# Shaping a minibinder for a DUF2845 protein

The target is a DUF2845 domain-containing protein from Gammaproteobacteria: MKTLPCLFAATLLLASTANANTFRCESKLVSVGDRTVEVQRKCGEPASRNFIGYSETTSGRQEMQVEEWVYGPNNGMYHYLRFVGGRLSEIDSQRN

The starting design is an 81-residue minibinder: SEEYKELLEELFEIYFDRAEKLAKRSPKEAIDYAKRVMEEFPEEAEVFAEVFAQELGEEMPEYEDEFREFYERVREELRNQ

The site consists mostly of strands and loops. At the start, binder helix 1 lies against target K28 and L29, near K42. Helix 3 runs from target N21–R24 to N74, N75, M77, H79 and R95, and helix 4 also reaches target R95.

All structures and binding effects here are computed, not measured. Each trial applies its swaps to the current lead, the best design so far. Residues belong to the binder unless marked as the target's.

## Helix 1 and the end of helix 3

Trial 1. What does E9Y/I31A/A53L/E77R do?

Result: The modelled interface deteriorates sharply. E9 packs against target K28 and L29, hydrogen-bonds to the latter's backbone and forms a salt bridge with target K42. The other swapped positions make no steady contact, so the bulky, neutral tyrosine is a suspect, but the variant cannot be placed reliably enough to check.

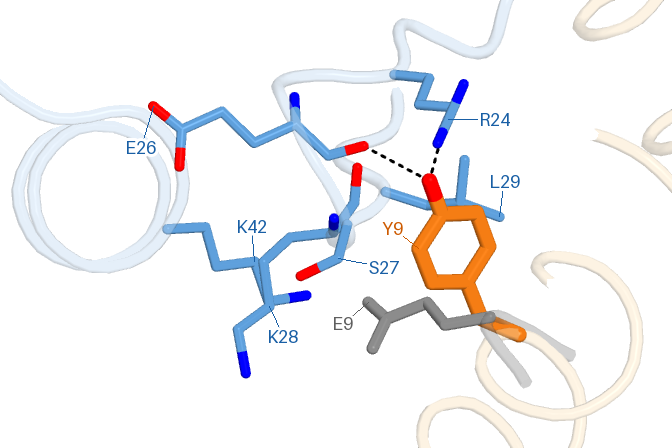
E9Y near target K28, L29 and K42, with the old side chain gray, the new one orange and target residues blue. Dashes in these pictures mark polar contacts in a single prediction; a bond that most other predictions lack is treated as absent in the text.

Trial 2. How does E9F/E58M fare?

Result: The predicted loss is large, with no dependable binding arrangement. E58 rests against target N74 and M77 and hydrogen-bonds to target H79, while its backbone bonds to target N75 and R95. Hydrophobic replacements cannot supply either glutamate's polar side-chain interactions.

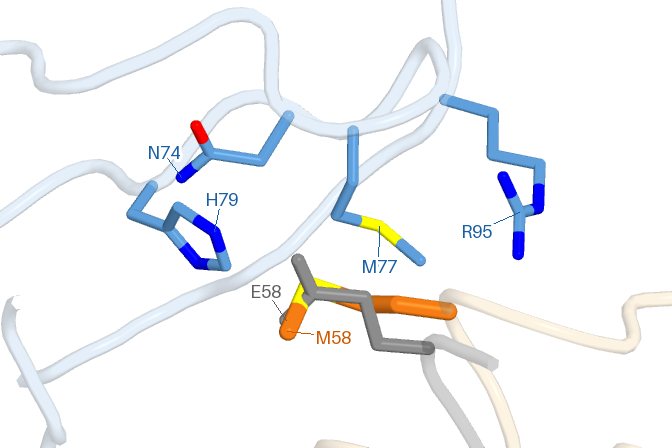
E58M beside target N74, M77, H79 and R95.

Trial 3. What follows from E2D/G57A?

Result: The modelled interface improves, and this becomes the current lead. The shorter D2 loses the salt bridge to target K42. A57 keeps glycine's backbone bond to target R95, and R68 gains a hydrogen bond to the backbone of target S93. Alanine may help by steadying helix 3.

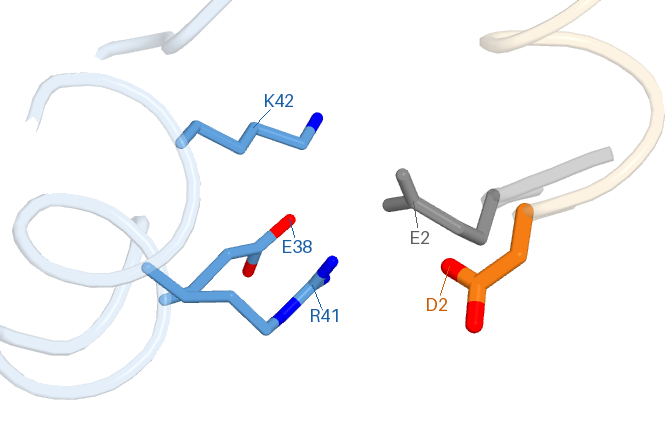
E2D near target E38, R41 and K42.

## Helices 3 and 4 around target R95

Trial 4. What about E58T/R68L?

Result: The pair is computed to be unfavorable. T58 retains the packing and backbone bonds but loses the hydrogen bond to target H79, while L68 gives up target S93. Either missing bond could be responsible.

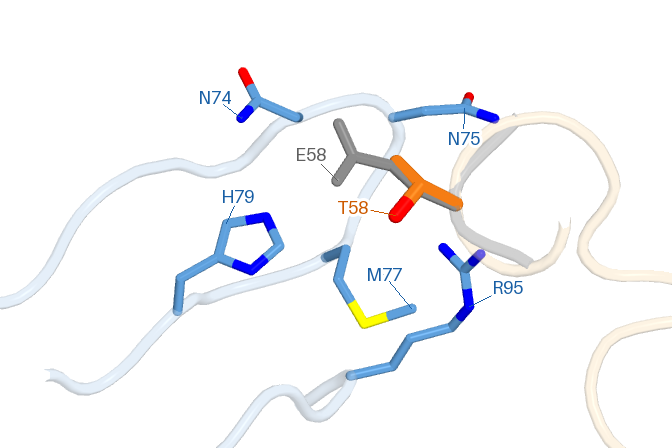
E58T among target N74, N75, M77, H79 and R95.

Trial 5. What is the effect of F12V/E58F?

Result: A large predicted loss follows, and the binder's placement is uncertain. Valine shrinks a side chain that leans on target L29, and phenylalanine cannot reproduce glutamate's hydrogen bond to target H79.

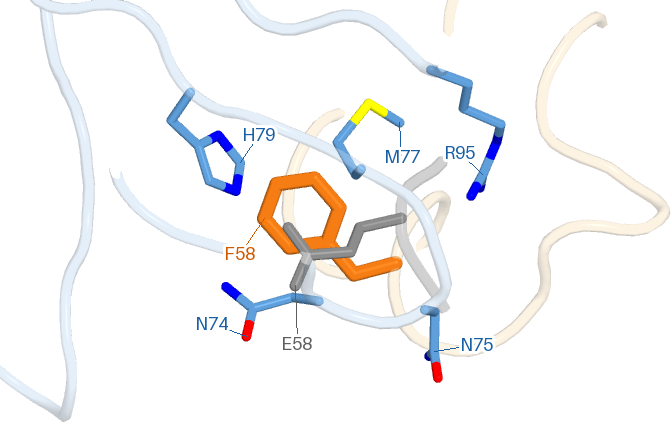
E58F beside target N74, M77 and H79.

Trial 6. How does E55D/E64Y compare?

Result: The modelled interface deteriorates greatly. D55 still pairs with target R24, but Y64 forfeits the salt bridge to target R95. E58's backbone also releases that arginine, while E13 loses its bond to target S27 and E50 its packing on target T22. An acid at position 64 may help anchor the binder.

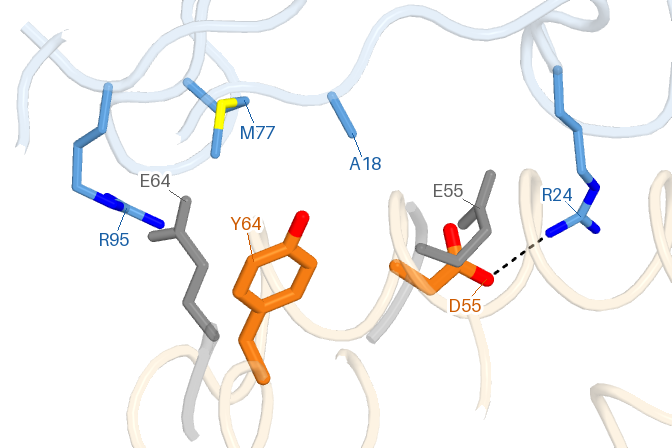
E64Y and E55D with target A18, R24, M77 and R95.

## Helix 1 and its neighbors on helix 3

Trial 7. What happens with E9F/Y15F/A57G/E58M?

Result: The set is computed to be strongly unfavorable, and no trustworthy pose emerges. It repeats the hydrophobic replacements of trial 2. Position 15 has no steady target contact in the lead, and glycine may loosen helix 3.

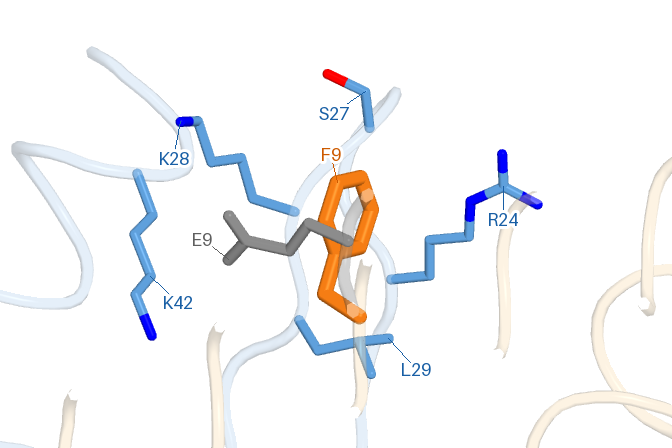
E9F near target K28, L29 and K42.

Trial 8. What does D2E/E59K do?

Result: It brings a predicted gain, and both swaps carry forward. The restored E2 pairs with target K42 as E9 loses that salt bridge, and F12 moves from target L29 to R24. K59 keeps the backbone bond to target N75. Lysine may ease repulsion in an acidic stretch of the binder, but neither swap is tested alone.

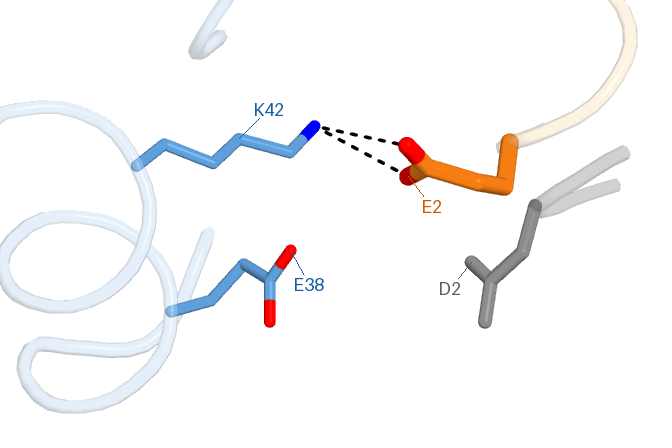
D2E beside target E38 and K42.

Trial 9. How does F12I/F16L/K21E/V37I fare?

Result: The combination is computed to be favorable and becomes the current lead. Where F12 touched target R24, I12 now meets target L29 and L16 takes over the arginine. These aliphatic side chains may fit the leucine and the arginine's hydrocarbon stem better. E21 and I37 make no steady target contact. E2's salt bridge disappears, as does the packing of V47 and V51 on target T22.

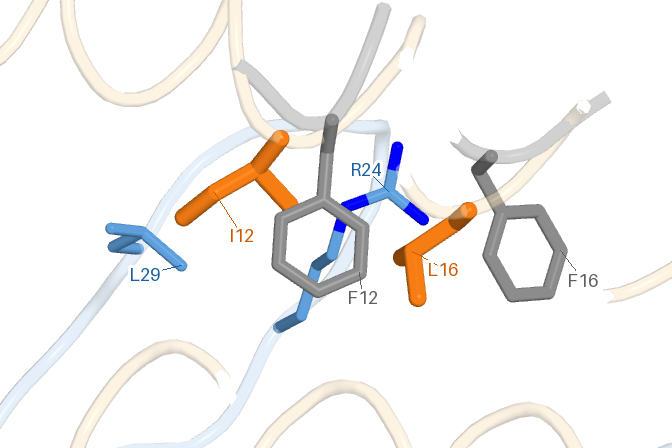
F12I and F16L with target R24 and L29.

Trial 10. What comes of K5H/L8I/E58N/E72L?

Result: The predicted loss is large. H5 and I8 largely surrender the contacts that K5 and L8 make with target L29. N58 keeps only its backbone bonds, and L72 leaves target A18. With such scattered changes, no single swap can be blamed.

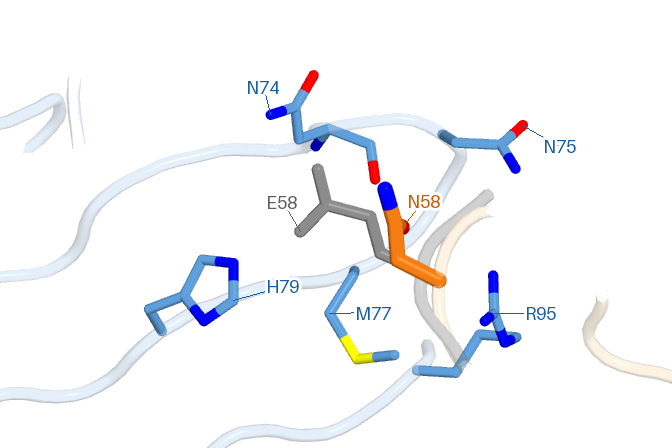
E58N among target N74, N75, M77, H79 and R95.

## Along target A20 to L29

Trial 11. What is the effect of E55S/A57G?

Result: The modelled interface deteriorates. Short, neutral S55 only grazes target R24, where E55 forms a salt bridge. G57 preserves the backbone bond to target R95, but R68's bond to target S93, which arrived alongside A57, vanishes.

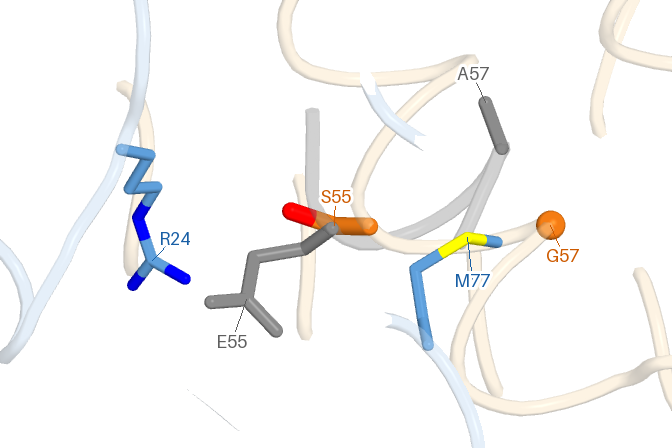
A57G and E55S with target R24 and M77.

Trial 12. What about E9T/E13Q/E50V/E55N?

Result: These swaps are computed to be highly unfavorable. V50 still packs but cannot make E50's hydrogen bonds to target N21 and T22. T9 touches target S27 instead of K28 and L29, and N55 loses the salt bridge to target R24. A new hydrogen bond from Q13 to that arginine apparently does not compensate.

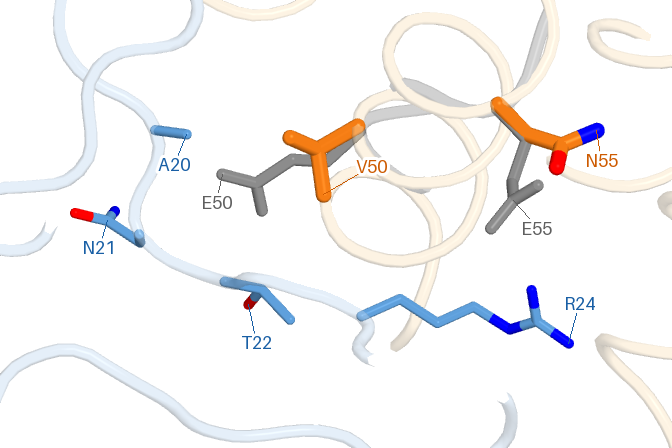
E50V and E55N beside target A20, N21, T22 and R24.

Trial 13. How does E9Y/R18E/K28E/Q54N compare?

Result: The modelled interface deteriorates severely, and the binder shifts. Y9 touches target L29 without E9's hydrogen bond, while L8 and I12 lose that leucine. N54, shorter than glutamine, no longer packs against target F23 and R24 or bonds to the latter's backbone. Binder positions 18 and 28 stay out of steady contact.

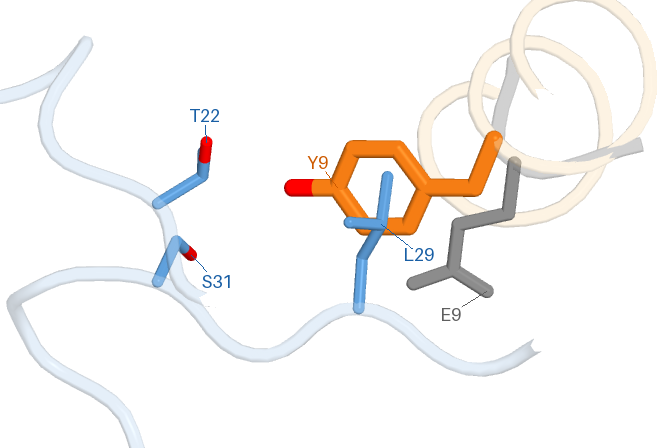
E9Y near target T22, L29 and S31, with the old binder overlaid on the new pose.

Trial 14. What happens with E9Y/E13F/E58D/P61A?

Result: There is a large predicted loss, with no reliable pose to explain it. Aspartate keeps E58's charge but may fall short of target H79. The set also replaces P61, which rests on target R95, and puts aromatic rings in place of acids on helix 1.

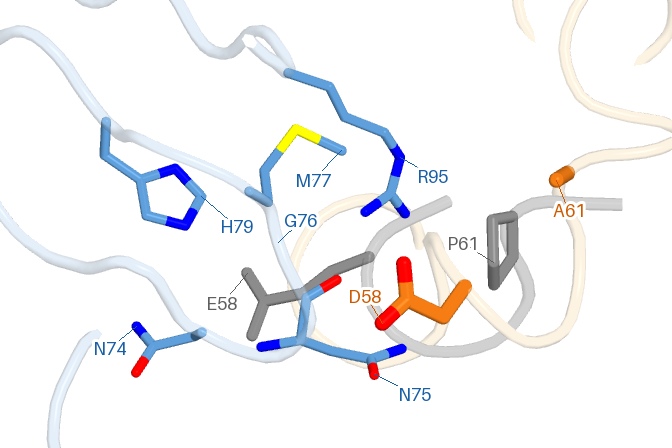
E58D and P61A near target N74, M77, H79 and R95, with the variant overlaid on the earlier pose.

Trial 15. What does E9D/R75K do?

Result: It is computed to be unfavorable. D9 only brushes target S27–L29, and K5 stops packing on target L29. K75 trades contact with target A18 for a bond to the backbone of target N19. Both charges are conserved, suggesting that side-chain reach and shape matter.

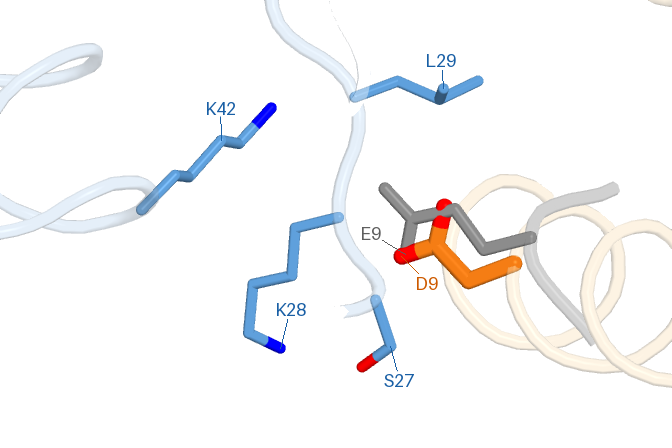
E9D beside target S27, K28, L29 and K42.

## Across the face of helix 3

Trial 16. How does E2R/E50Y fare?

Result: The predicted loss is steep. R2 sits near the like-charged target R41. Y50 keeps packing and a backbone bond with target T22 but loses target A20 and N21, while L16's packing and Q54's bond at target R24 also go. Repulsion and a poorly fitting ring may both contribute.

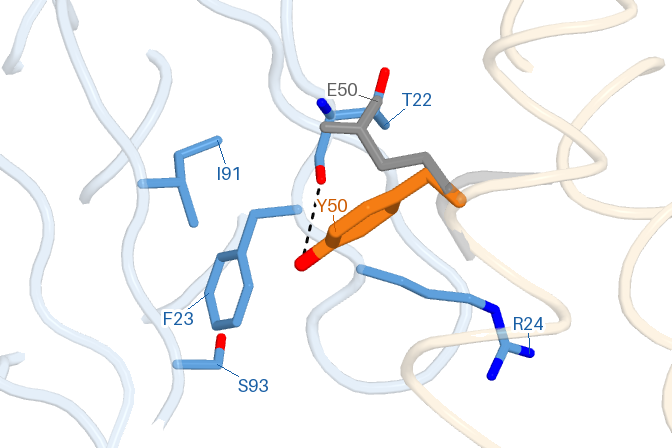
E50Y near target T22, F23 and R24, with the old binder overlaid on the new pose.

Trial 17. What follows from E9N/A57F/E58W/R68Y?

Result: The modelled interface deteriorates sharply, and the binder moves. N9 finds new hydrogen bonds to target R24 and S27, but F57 loses its bond to target R95. W58 and Y68 pack against that arginine without their predecessors' hydrogen bonds, suggesting that aromatic bulk is a poor substitute here.

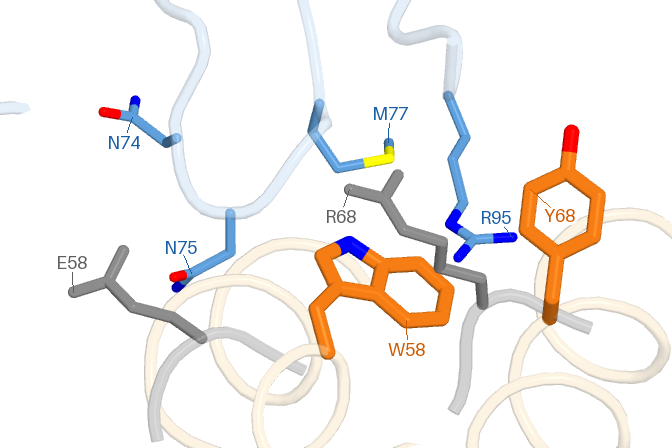
E58W and R68Y near target N74, N75, M77 and R95, with the old binder overlaid on the new pose.

## The whole interface

The best design comes from trial 9 and shows a large predicted gain over the start. It carries F12I/F16L/K21E/V37I/G57A/E59K: SEEYKELLEELIEIYLDRAEELAKRSPKEAIDYAKRIMEEFPEEAEVFAEVFAQELAEKMPEYEDEFREFYERVREELRNQ

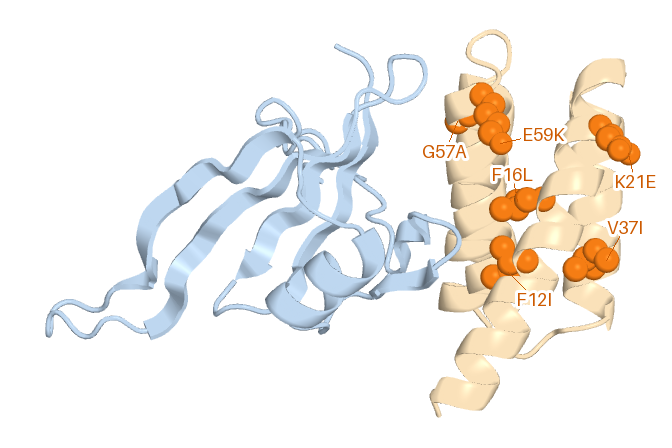
The final complex, with the target pale blue, the binder pale orange and side chains that differ from the start as orange spheres.

Because swaps always come in groups, individual preferences remain inferences. On helix 1, the predictions favor aliphatic L8 and I12 against target L29, L16 against target R24, and K5 and E9 reaching the backbone of target L29.

On helix 3, they favor long polar side chains: E50 for target N21 and T22, Q54 for target F23 and R24, E55 for that arginine's charge, and E58 for target N74, M77 and H79. A57 and K59 bond through their backbones and can accept some change. Beyond them, P61 and acidic E64 meet target R95, and R68 bonds to target S93.

The predictions disfavor shortening the side chains at positions 9, 54, 55 and 58, even with charge preserved, and putting aromatic or other hydrophobic residues in place of E9, E50, E58 or E64.